# Editing a minibinder against a Natrinema DUF7344 domain-containing protein

The target is a DUF7344 domain-containing protein from Natrinema.

Target sequence: MGGDRAELDPFALSSAVDDRPVDDVFRLLASPTARATIVYCHQQPSPAVEELADVIAGVAASADGTIASPADRDRIRIQLYHETLPRLEDMGLLAFDRESGDVTETSIPESILDCLRAVE

Starting binder: MPRRRKLTPEERRRLSEKFWPIFIKLYELVEKGKASEESFIEFLEGLIEDAGVDPEDAKDLAKELYRKLKEAR

A model of the two together, with the target as the first chain:
Amino acid sequence: MGGDRAELDPFALSSAVDDRPVDDVFRLLASPTARATIVYCHQQPSPAVEELADVIAGVAASADGTIASPADRDRIRIQLYHETLPRLEDMGLLAFDRESGDVTETSIPESILDCLRAVE
Amino acid sequence: MPRRRKLTPEERRRLSEKFWPIFIKLYELVEKGKASEESFIEFLEGLIEDAGVDPEDAKDLAKELYRKLKEAR
């Protein structure tokens, strides 16, 4: 019954909806910064925000065929601090300590991870 | 690696087959009125973009897959 038992279980995601609106979940997961944060925190459970900003900026630059600038990293860091991490924390997916800049995975439902694992 | 402007027909088929089992299960949430079409399509688009697809092609494929999900369910 738990949300982390099946490979992909729409009822597990639907159970998360009972606690949170599915539209909010889908809109959150439509953000490339949010998806990258979830994936990275699952692989590296306690990154600093600066580490996240570097990784996300690098992935975005690589996708565009460019190299991330310090300004790109700073823009991502601001987005993480003020939008992405607060939203993920509000959804219960991670804990974000604004003063230390540390991010700790709390509980990422397997249904969300299964959706994100569908990409290579 | 730079994103492509256009999917080849083979890439389009491969991605459709990859995403189909997951998306048909998640489409149940839209059918039950628990999620809007807009938010679901935006999510599909995002996942396809993560597979290295150009944003315009991802949008087109997401809309096509959504249409097919409606027909197949």

All structures and effects described here are computed predictions, not measurements.

## K to D at position 18

When it comes to K to D at position 18, predicted binding gets far worse. The binder's K18, in helix 1, rests against target V119, and the mutant has no reliable pose. Aspartate probably lacks the reach of lysine's hydrocarbon stem, and it puts a negative charge near target E120.

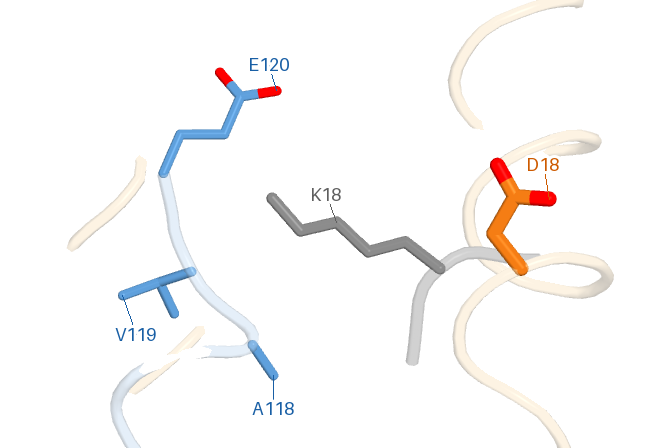
K to D at position 18, overlaid on the earlier pose near target A118, V119 and E120, with the old side chain gray, the new one orange and target residues blue. Here and below, any dashes link polar atoms that lie close in one sampled model; some don't hold up in repeat predictions, and the text doesn't count them.

## L to A at position 26

The predicted outcome of L to A at position 26 is a large loss. This helix 1 leucine contacts target C115, and with alanine the binder cannot be placed confidently. A lone methyl group likely leaves a hydrophobic space unfilled.

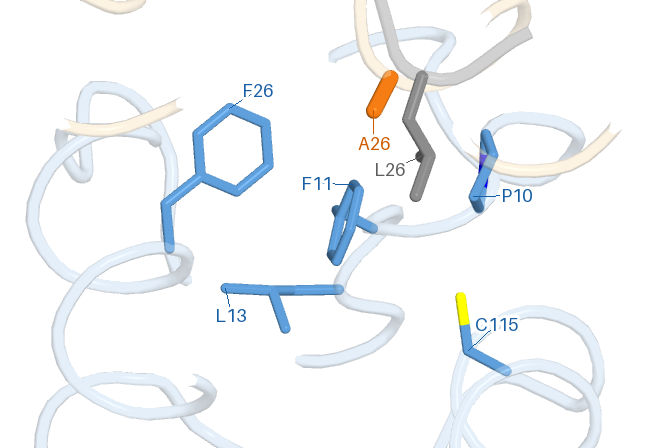
L to A at position 26, with target P10, F11, L13, F26 and C115.

## I to Y at position 22 and K to V at position 34

According to the model, I to Y at position 22 with K to V at position 34 leaves binding about the same. In helix 1, tyrosine meets target L8 and A118, as isoleucine does. In the loop, valine settles against target V22, which lysine only grazes. Binder L26 and L29 also pick up target P10 and F11, respectively. The extra contacts bring no net gain, and neither edit is kept.

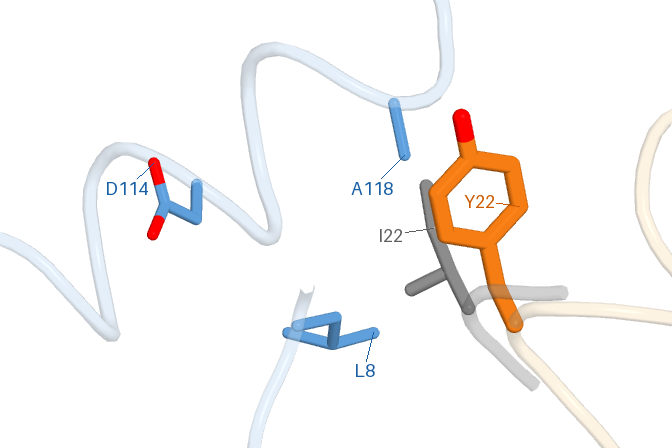
I to Y at position 22, with target L8, D114 and A118.

## A to Q at position 35

Consider A to Q at position 35, which is expected to worsen binding. The loop alanine fits against target V22 and F26, while glutamine keeps only F26. Binder S39 and F40 also lose packing against target D23 and F26, although binder R4 gains a salt bridge to target D64. A longer, polar side chain seems to fit this greasy spot poorly.

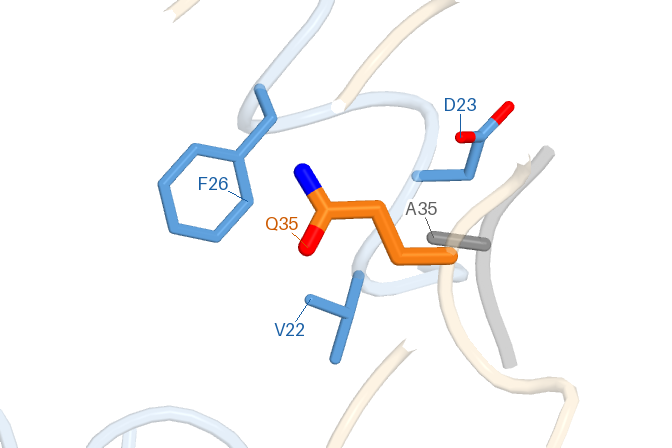
A to Q at position 35, with target V22, D23 and F26.

## S to T at position 36

With S to T at position 36, the binder's hold is predicted to tighten. The loop serine hydrogen-bonds to target D23 through both backbone and side chain. Threonine preserves those bonds and also packs against D23, plausibly thanks to its extra methyl group. This mutant becomes the incumbent.

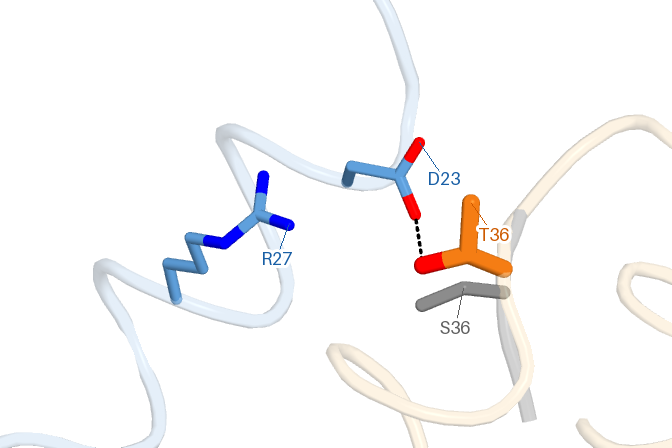
S to T at position 36, with target D23 and R27.

## I to M at position 22

As for I to M at position 22, modelled binding gets worse. The incumbent's I22 touches target L8, C115, A118 and V119, and methionine drops V119. New contacts from binder K25 to target P10 and binder E38 to target R27 do not compensate. Since tyrosine is tolerated in the earlier pair, the trouble may be methionine's flexibility more than its length.

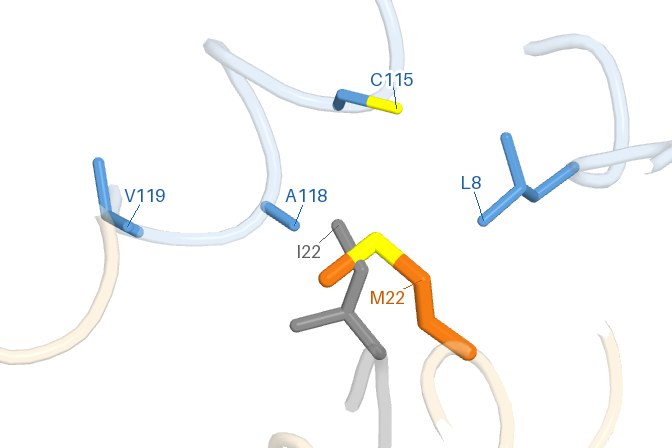
I to M at position 22, with target L8, C115, A118 and V119.

## F to Y at position 40

The computed result of F to Y at position 40 is weaker engagement. Either ring lies against target F26 from helix 2, and binder K25 gains target P10, so the contacts do not explain the loss. Perhaps the added hydroxyl is costly to bury.

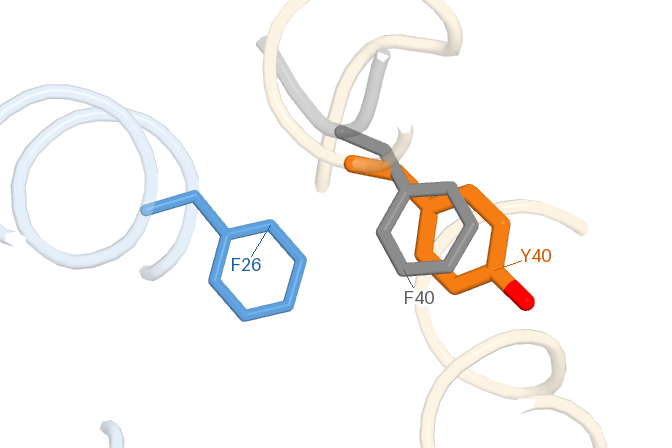
F to Y at position 40, with target F26.

## M to P at position 1

In the model, M to P at position 1 leaves binding essentially unaffected. The terminal methionine only brushes target A60, and proline makes no lasting contact, so there seems little to lose. The incumbent stays.

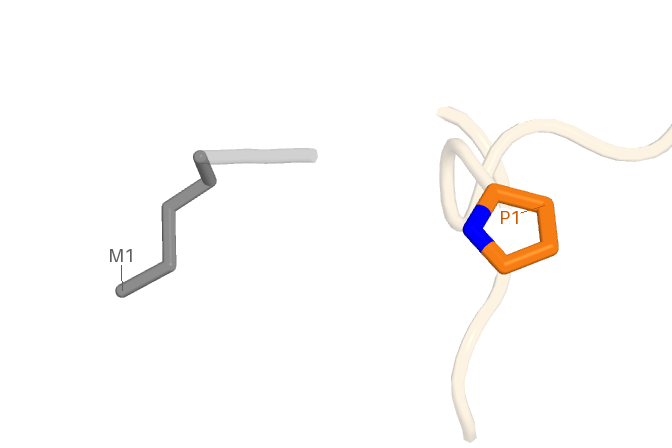
M to P at position 1, with the old binder overlaid on the new pose and no target residue close enough to show.

## P to I at position 2 and F to R at position 43

Take P to I at position 2 with F to R at position 43, a pair predicted to worsen binding greatly. No dependable pose emerges. Binder P2, in the terminal loop, hardly reaches target D64, whereas F43 in helix 2 nestles against target F26, L29 and C115. A charge in that hydrophobic patch is the likelier culprit, but the edits are not tested separately.

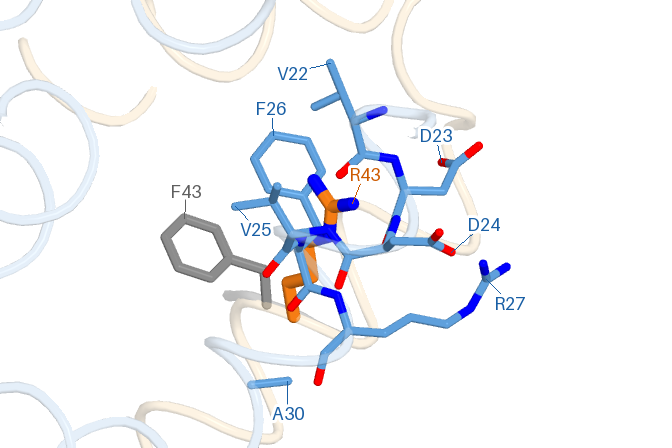
F to R at position 43, overlaid on the earlier pose near target D23, F26, R27 and A30.

## L to I at position 47

Given L to I at position 47, the predicted hold tightens greatly. Both side chains contact target R35 and V119 from helix 2. Elsewhere, binder K34 gains target F11, while binder G46 loses its backbone hydrogen bond to target R35. These changes hardly explain so large a gain, though isoleucine's branching nearer the backbone may give a snugger fit. This mutant is the new incumbent.

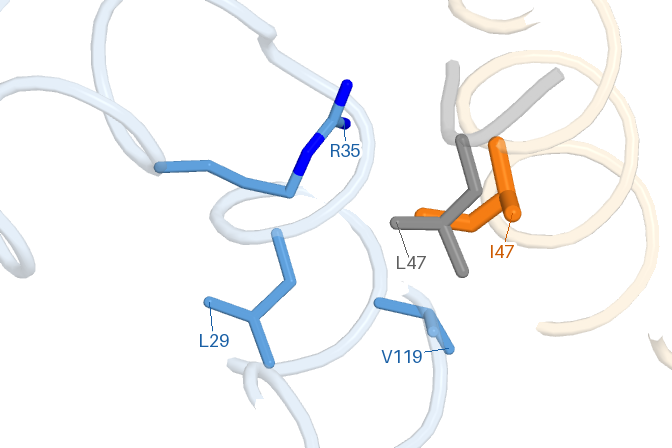
L to I at position 47, with target L29, R35 and V119.

## S to W at position 39

When it comes to S to W at position 39, predicted binding drops sharply. This helix 2 serine hydrogen-bonds to target D23 and sits close against both D23 and R27. Tryptophan yields no trustworthy pose, probably because its rings are too bulky here.

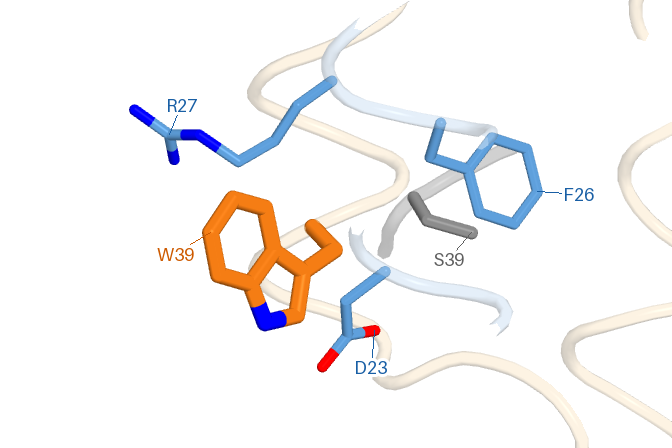
S to W at position 39, with target D23, F26 and R27.

## S to Y at position 39

The modelled outcome of S to Y at position 39 is a large loss. Tyrosine still touches target D23 and R27, but the hydrogen bond to D23 disappears, as does binder K34's contact with target F11. Both aromatic substitutions suggest that the site needs a small residue with a hydroxyl close to the backbone.

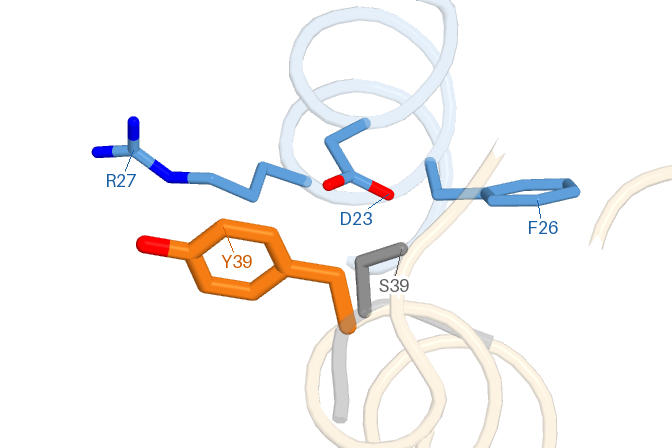
S to Y at position 39, with target D23, F26 and R27.

## G to L at position 46

According to the model, G to L at position 46 greatly decreases binding. The glycine in helix 2 only skims target A30 and R35, yet leucine leaves the pose uncertain. What looks like spare room may be the clearance the helix needs to approach the target.

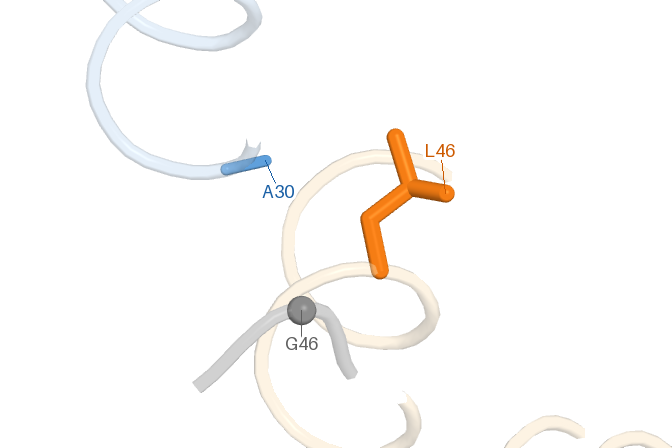
G to L at position 46, with target A30.

## L to F at position 26 and F to Y at position 43

Consider L to F at position 26 with F to Y at position 43, together expected to make binding far worse. Binder position 26 trades target L8 and F26 for P10, L13 and C115. Binder Y43 keeps the phenylalanine's partners and adds a hydrogen bond to the backbone of target C115. Other contacts appear too, but binder I22 loses target V119 and binder I47 loses target R35. The added bulk may disturb the fit, though neither edit can be blamed alone.

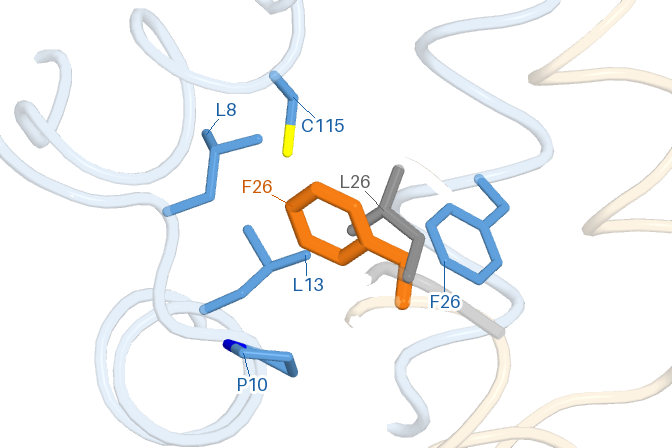
L to F at position 26, with target L8, P10, L13, F26 and C115.

## L to I at position 29

With L to I at position 29, the predicted hold loosens greatly. This helix 1 leucine contacts target P10, F11 and F26, while isoleucine meets V22 and F26, and the pose shifts. Binder K18 and F19 gain target A118, but binder I22 loses target L8, A118 and V119. The same swap that helps at position 47 hurts here, suggesting that shape matters as well as hydrophobicity.

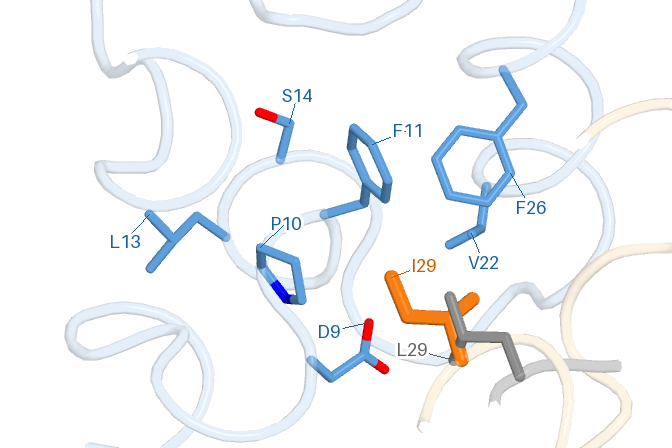
L to I at position 29, with target P10, F11, V22 and F26.

## M to S at position 1 and R to E at position 13

As for M to S at position 1 with R to E at position 13, computed binding gets better. Neither the terminus nor position 13 in helix 1 steadily touches the target, before or after, and the one gain is binder L29 against target V22. Any effect is presumably indirect and cannot be assigned to either edit. Both are kept.

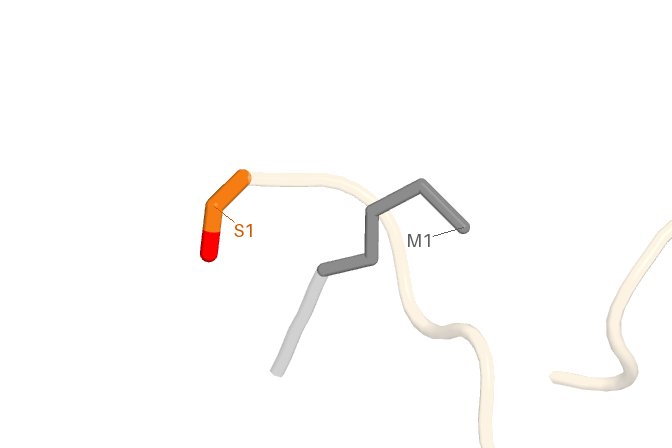
M to S at position 1, with the old binder overlaid on the new pose and no target residue close enough to show.

## The resulting design

The best design carries S to T at position 36, L to I at position 47, M to S at position 1 and R to E at position 13. It is predicted to bind far better than the starting binder, with a confidently modelled interface.

Final binder: SPRRRKLTPEERERLSEKFWPIFIKLYELVEKGKATEESFIEFLEGIIEDAGVDPEDAKDLAKELYRKLKEAR

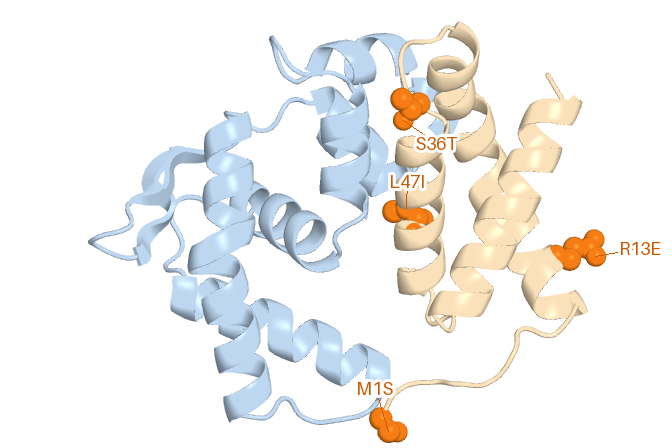
The final complex, with the target pale blue, the binder pale orange and side chains that differ from the start as orange spheres.

## What this target wants from a binder

The predictions favor closely fitted hydrophobic side chains around target F26, supplied by binder L26, L29, F40 and F43, with a small A35 in the loop. They also favor isoleucine at binder position 22, against target L8, A118 and V119, and at position 47, against target R35 and V119.

The polar contacts in the model come from small hydroxyl-bearing residues, binder T36 and S39, bonding to target D23. Binder E42 and D50 form salt bridges with target R27 and R35, and binder K25 bonds to the backbone of target R5 and A6, though these three positions go untested.

The predictions argue against bulk at binder positions 35, 39 and 46, aspartate at 18, methionine at 22, alanine at 26, isoleucine at 29 and tyrosine at 40. Keeping F43 also looks prudent, although its replacements appear only alongside other edits.